# A nanobody interface with a RelE/ParE family toxin

The target is a type II toxin-antitoxin system RelE/ParE family toxin from Chryseobacterium.

Target sequence: MKSAVNMLIEITEKAEQDLEKIDEYLLNRWNNKVLINFYDQLESVLENIASGKIVYQSFENSDYSKVLISKHNTLVYHKSLEKITILRIINNFQSEEKKKL

Starting nanobody, numbered sequentially along the chain: QVKLQESGGGLVQPGGSLRLSCASSVPVSDIIAMGWYRQAPGKQRELVAGITRGGGTLYADSVKGRFTISRDDAKNTVFLQMNSLTTEDTAVYYCNALYARGFIVSEYWGQGTQVTVSS

A model of the two together, with the target as the first chain:
Amino acid sequence: MKSAVNMLIEITEKAEQDLEKIDEYLLNRWNNKVLINFYDQLESVLENIASGKIVYQSFENSDYSKVLISKHNTLVYHKSLEKITILRIINNFQSEEKKKL
Amino acid sequence: QVKLQESGGGLVQPGGSLRLSCASSVPVSDIIAMGWYRQAPGKQRELVAGITRGGGTLYADSVKGRFTISRDDAKNTVFLQMNSLTTEDTAVYYCNALYARGFIVSEYWGQGTQVTVSS
């Protein structure tokens, strides 16, 4: 089991807002295990990025990359030699909500 | 390690009020969510109320309108104001927190405080 990411992790203000919305969404039914599992999945993805063992897709033909954290969320990031910058944590789709937005 | 210390429990008559406190050894602003759970004899532990670091709250149906969860970031403390108590509220009340260190989230529990509602 991996314990920690070996690189500096930075997070943008927009991505912090994304996380706050995810926290609130996952705690809507107040299930601590679901929230813990989400963060375990995020940490695992960050460890994989830091390791360099996996090549992830380009995000919208930019210098940024994207990768699934789970079926519900996508991480958008930039990796340099020294750090990983978390740019967004996107909700892939609404759970039971119809397309009205 | 995060340490949580409950206080404010005791004996109260039906219809009375109590205010529980949960003091945290780390800033509550760094805690993703804090909650109060309770366990009556012979029953499973159940959520009573929760509050997120964004200020969102959730209550069990049995306590809505009677209990209020709040937090005071300056005191590193979360409170549960319990009004209109009935004998059905008798239980040990536990504080719970989800704390993040980086992106690793861990769950912490207090030792509990007894609330007894008796006529």

All structures and binding effects described here are computed predictions, not measurements.

## The CDR3 and CDR2 loops

The first round makes the replacement S106→Y in the binder's CDR3, where the serine has no steady contact with the target. The variant is predicted to bind better than the starting design and becomes the reference, the design that the next round builds on and is compared with. The tyrosine has no steady target contact either, so the contacts leave the gain unexplained.

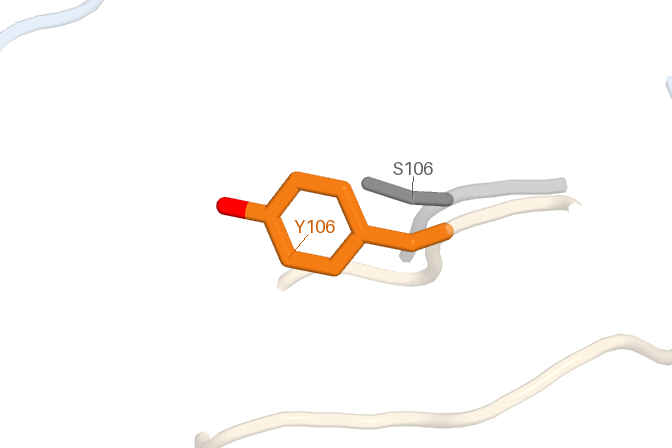
S106→Y, with the old side chain in gray and the new one in orange; target residues, blue in the close-ups, are too distant to appear here. Throughout, dashed lines are the polar contacts of just the one model drawn; the text counts only contacts that most of the models share.

Next comes G56→R, at a CDR2 glycine with no lasting hold on the target. With arginine here, predicted affinity rises, and the reference is updated. R56 forms a salt bridge with the target's E24 and hydrogen bonds to the backbone of E24 and L27. Its long, positively charged side chain probably suits this acidic stretch of helix.

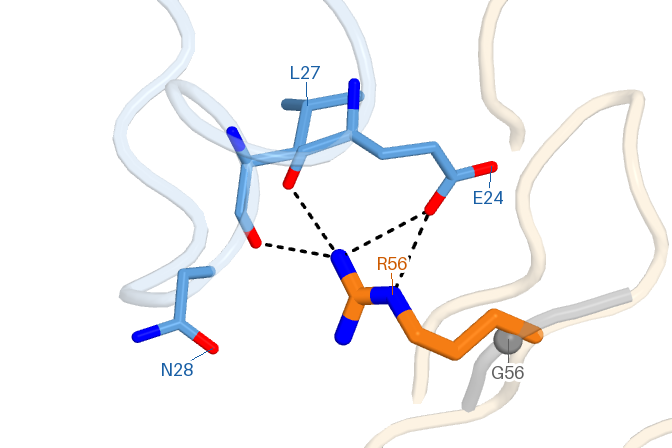
G56→R with the target's E24, L27 and N28.

E107→D shortens a CDR3 side chain that lies against the target's N32 and hydrogen bonds to it. The variant is expected to roughly equal the reference, which stays as it is. D107 rests against the target's I36 instead, suggesting that the bond to N32 is dispensable or that the new contact makes up for it.

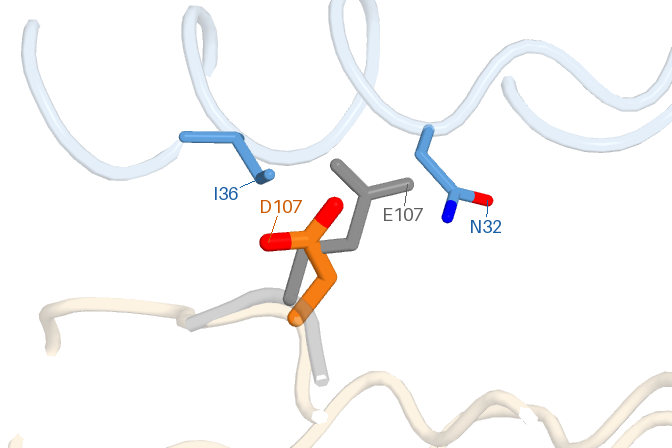
E107→D with the target's N32 and I36.

## The hydrophobic patch and the helices beside it

F103→S removes a CDR3 ring that nestles among the target's I9, I11, L42, L46 and I86. The change sharply decreases predicted affinity and is dropped. Serine hydrogen bonds to the target's E43 but gives up the hydrophobic patch, and the binder's V105 and E107 lose packing too. A small polar group seems a poor exchange for burying so much nonpolar surface.

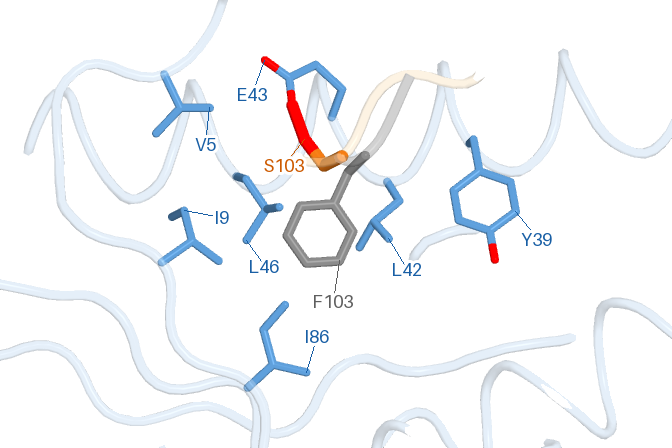
F103→S with the target's I9, Y39, L42, E43, L46 and I86.

I104→Y alters the neighbouring binder residue, which leans on the target's K2 and E43. This variant is predicted to bind worse and is set aside. Tyrosine keeps both contacts and adds hydrogen bonds to the target's E43, E47 and S3 backbone. The contacts do not account for the loss, a reminder that extra hydrogen bonds need not improve a design.

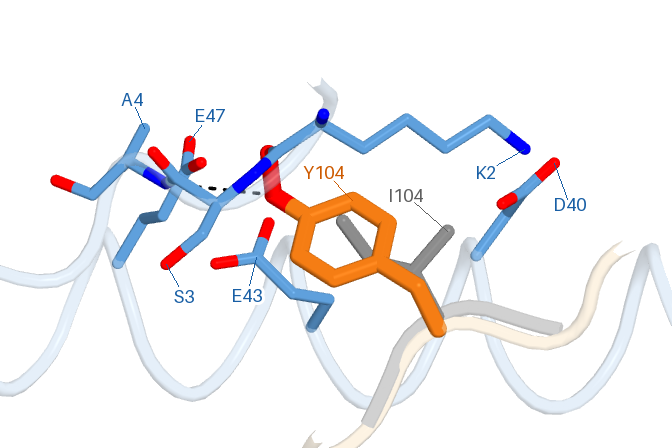
I104→Y with the target's K2, S3, E43 and E47.

The next round pairs A33→F, at a CDR1 alanine touching the target's W30, with R56→T, at the arginine bonded to the target's E24 and L27. With both, modelled affinity falls, and neither is kept. F33 meets the target's L27, while T56 hydrogen bonds to E24 without the salt bridge or backbone bonds. The binder's L47 and T52 also slip off W30. Lost charge pairing and crowding by the ring are both plausible causes.

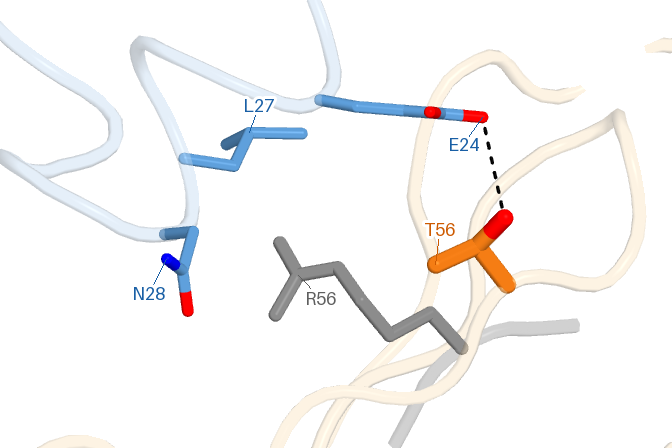
R56→T with the target's E24, L27 and N28.

V105→F enlarges a CDR3 residue seated against the target's I36 and Y39. The variant is expected to fall far short of the reference and is discarded. It cannot be placed reliably on the target, so no new contacts can be read. The ring may be too large for the space valine fills.

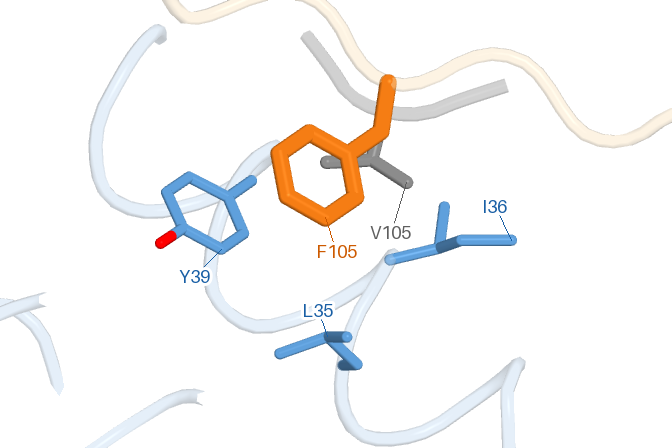
V105→F with the target's L35, I36 and Y39.

L58→G and L98→A together trim two binder leucines, the first lying on the target's W30 and the second on its N32, L35 and I36. The pair increases predicted affinity, and the reference takes both. G58 only grazes W30, and A98 only grazes N32 and L35. Meanwhile the binder's A33 shifts from W30 to L27, and its V105 gains L35. Less bulk may let the surfaces settle together, though neither replacement can be credited alone.

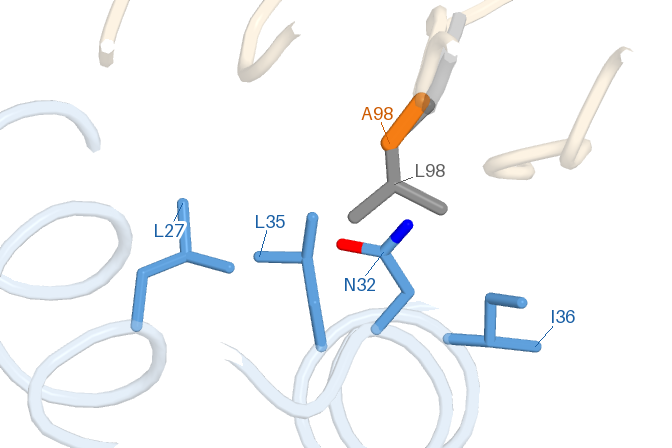
L98→A with the target's L27, N32, L35 and I36.

F103→Y adds a hydroxyl to the binder's ring in the hydrophobic patch, while I104→G removes the side chain beside the target's K2 and E43. The variant is predicted to bind worse, so the reference stands. Y103 keeps only the target's I9 and L46, and G104 just brushes Y39 and E43. The hydroxyl may sit poorly among nonpolar residues, or the glycine may loosen the loop.

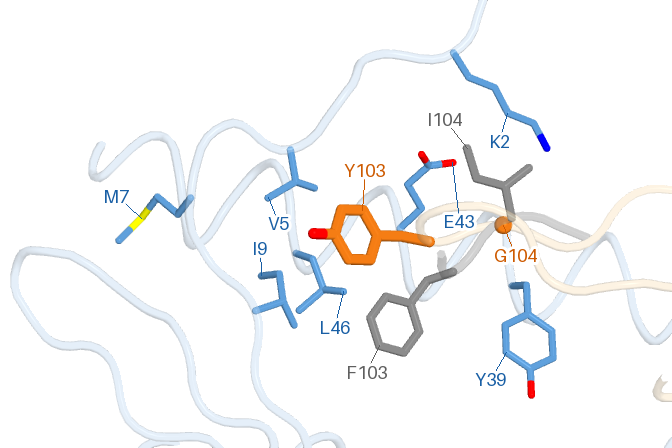
F103→Y and I104→G with the target's K2, I9, Y39, E43 and L46.

A33→L and A98→Y enlarge two binder alanines, one against the target's L27 and the other faintly touching its N32 and L35. With this pair, computed affinity falls steeply, and both are dropped. L33 reaches L27 and W30, and Y98 hydrogen bonds to N32 and lies against it and I36. However, the binder's N96 and E107 lose their bonds to N32, and its V105 loses L35. The added bulk probably displaces existing contacts.

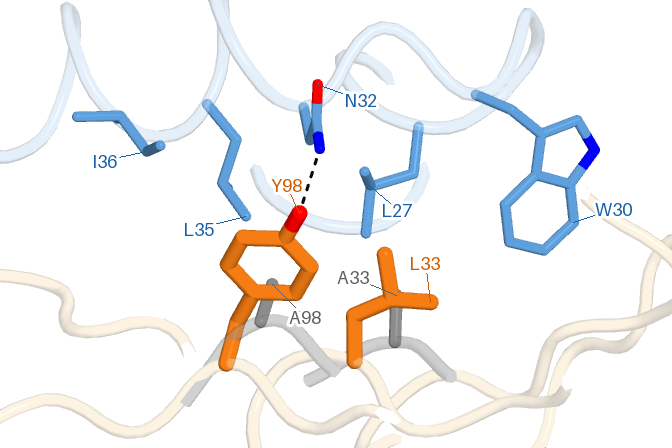
A33→L and A98→Y with the target's L27, W30, N32, L35 and I36.

F103→P and V105→S replace the binder's ring in the hydrophobic patch and its valine against the target's L35, I36 and Y39. The variant is expected to trail the reference by a wide margin and is not kept. No trustworthy arrangement of the complex emerges. Both replacements remove nonpolar surface, and proline may also distort CDR3.

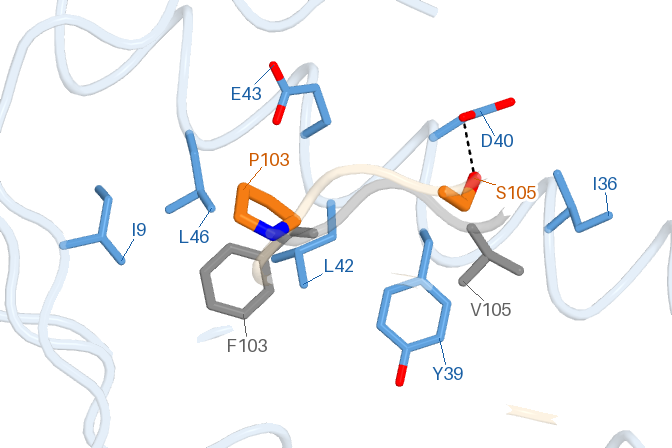
F103→P and V105→S with the target's I9, I36, Y39, L42 and L46.

## Around the target's W30 and D23

G50→V adds a side chain at a CDR2 glycine that only skims the target's W30. The change greatly decreases predicted affinity and is rejected. Valine does press against W30, but the tryptophan may need the room that glycine leaves, or the binder's backbone may need glycine here.

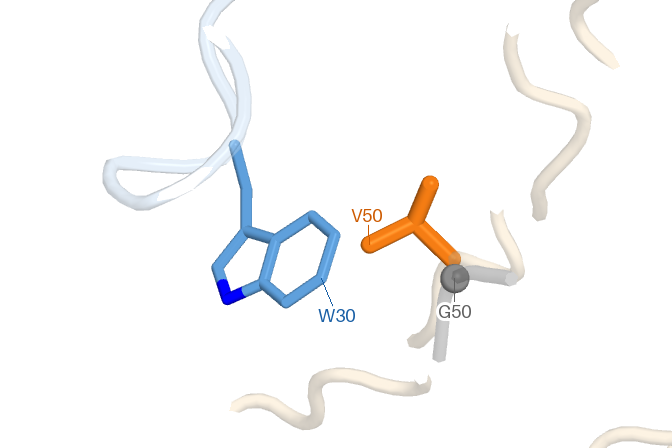
G50→V with the target's W30.

I32→T changes a CDR1 residue resting on the target's D23 and L35. The variant is predicted to bind worse and is left behind. Threonine retains both partners, although the binder's E107 no longer packs against the target's N32. A smaller, more polar side chain probably covers L35 less well.

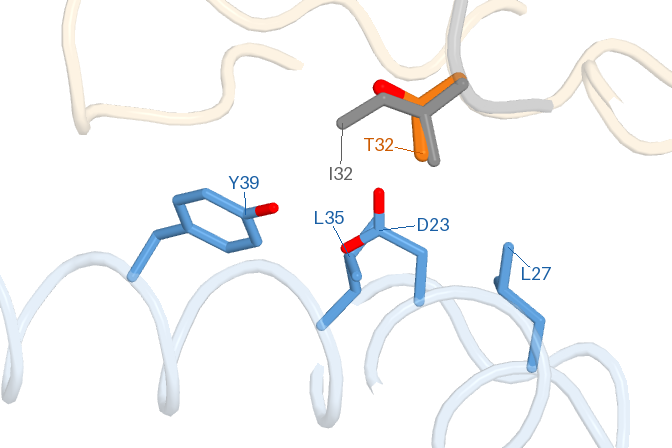
I32→T with the target's D23, L27, L35 and Y39.

G50→D and G58→L fill in two binder glycines, each in slight contact with the target's W30. With both, modelled affinity drops steeply, and the reference is unchanged. The binder's position on the target becomes uncertain. Earlier designs accommodated L58, so aspartate beside the tryptophan is the likelier culprit, though this round does not separate them.

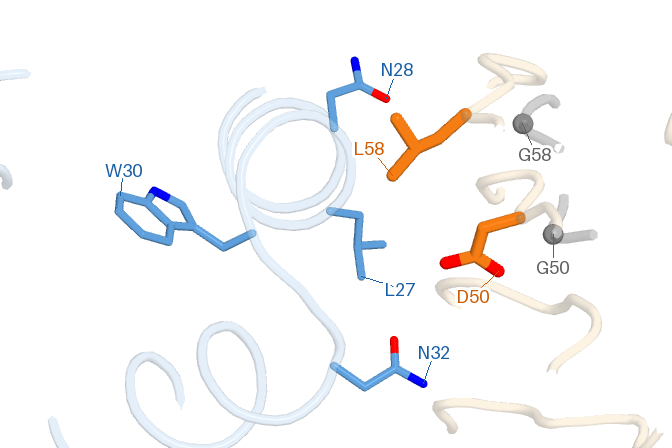
G50→D and G58→L with the target's L27, N28, W30 and N32.

G50→E then changes the binder's glycine 50 alone, at the edge of the target's W30. This variant is expected to fall far below the reference and is discarded. Again the complex cannot be modelled with confidence. Since nonpolar valine also fares badly, the common problem seems to be having a side chain at all, with charge perhaps adding to it.

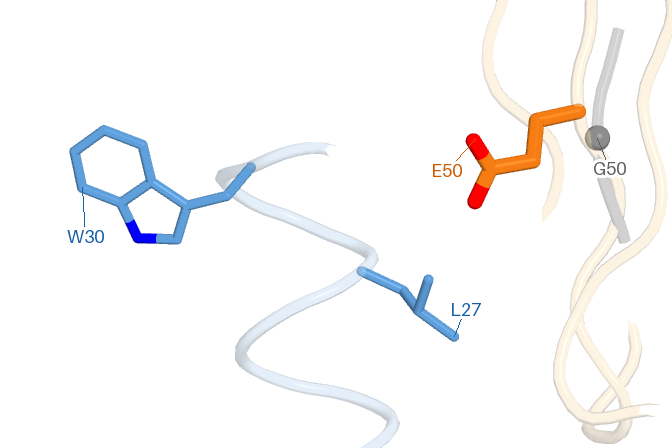
G50→E with the target's L27 and W30.

R53→K swaps the CDR2 arginine that forms a salt bridge with the target's D23. The change leaves predicted affinity about the same, and the reference keeps arginine. K53 loses the bridge and only brushes the target's E20, while the binder's I104 loses the target's K2. The bridge appears dispensable, perhaps because a positive charge remains near the acidic helix.

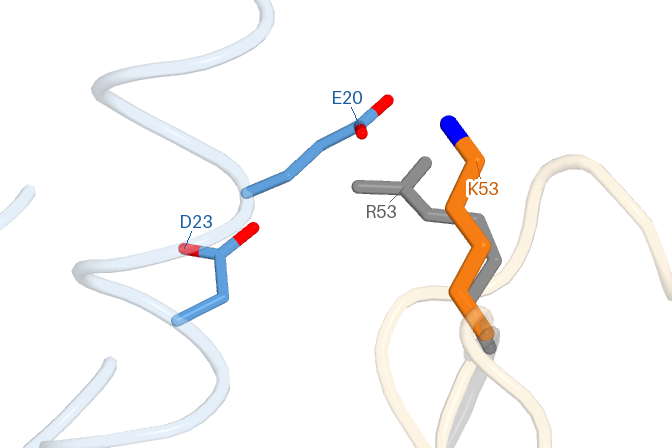
R53→K with the target's E20 and D23.

## Near the target's E43 and N32

T57→D and I104→D put acids at a CDR2 position glancing off the target's W30 and at the CDR3 isoleucine against its K2 and E43. The variant is predicted to bind worse and is not adopted. D57 remains marginal to W30, but D104 sits close to the target's D40 and E43. Repulsion between like charges is a likely contributor, though the two replacements are not tested separately.

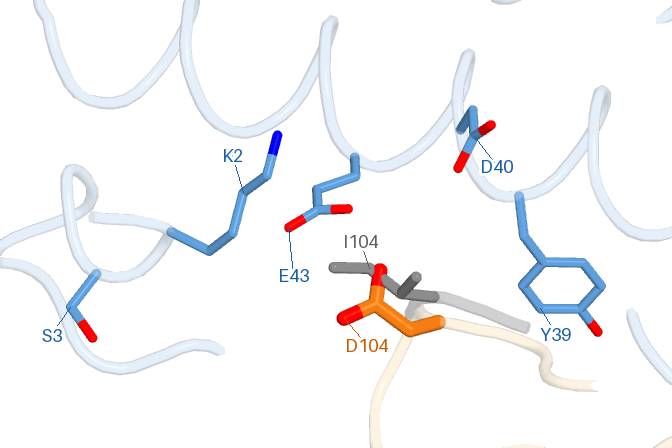
I104→D with the target's K2, D40 and E43.

E107→F replaces the binder's glutamate that lies against and hydrogen bonds to the target's N32. With phenylalanine here, computed affinity falls sharply, and the reference stands. No dependable binding geometry is found. Aspartate is tolerated without that hydrogen bond, so the ring's bulk or the loss of charge is the more likely cause.

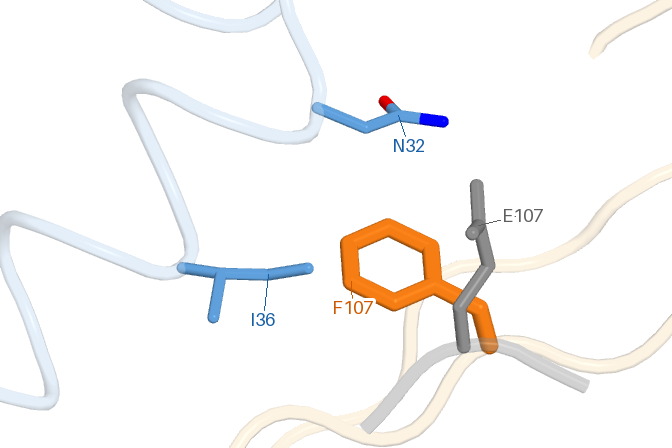
E107→F with the target's N32 and I36.

## What this target wants from a binder

The best design carries S106→Y, G56→R, L58→G and L98→A. It is predicted to bind far better than the starting nanobody, with a confidently modelled interface.

Final sequence: QVKLQESGGGLVQPGGSLRLSCASSVPVSDIIAMGWYRQAPGKQRELVAGITRGGRTGYADSVKGRFTISRDDAKNTVFLQMNSLTTEDTAVYYCNAAYARGFIVYEYWGQGTQVTVSS

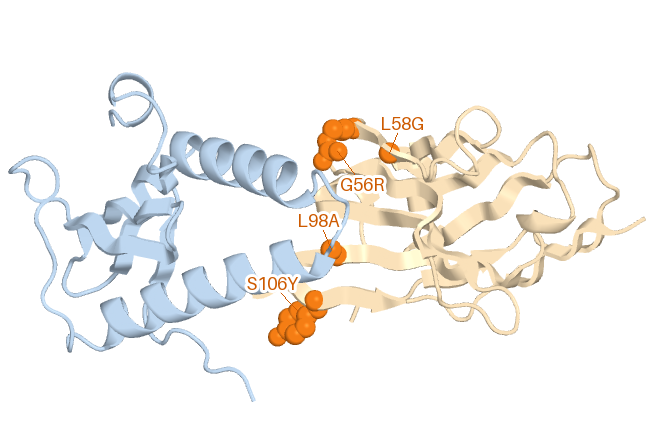
The whole final complex, with the target in pale blue, the binder in pale orange and the side chains that differ from the start as orange spheres.

The predictions favor a hydrophobic CDR3, with phenylalanine at 103 in the target's I9, I11, L42, L46 and I86 patch, isoleucine at 104 beside K2 and E43, and compact valine at 105 against L35, I36 and Y39. Along the target's acidic helix, they favor arginine at binder position 56 for E24, arginine or lysine at 53, and isoleucine at 32 against D23 and L35. Near the target's N32, the binder's N96 supplies a hydrogen bond, and either acid serves at 107. Tyrosine is preferred at 106, for reasons the contacts do not reveal.

Around the target's L27, W30 and N32, the predictions favor small binder residues: glycine at 50 and, on the evidence of paired replacements, alanine at 33 and 98 and glycine at 58. They argue against adding bulk there, placing aromatic rings at 104, 105 or 107, making 103 polar, or bringing negative charge close to the target's D40 and E43.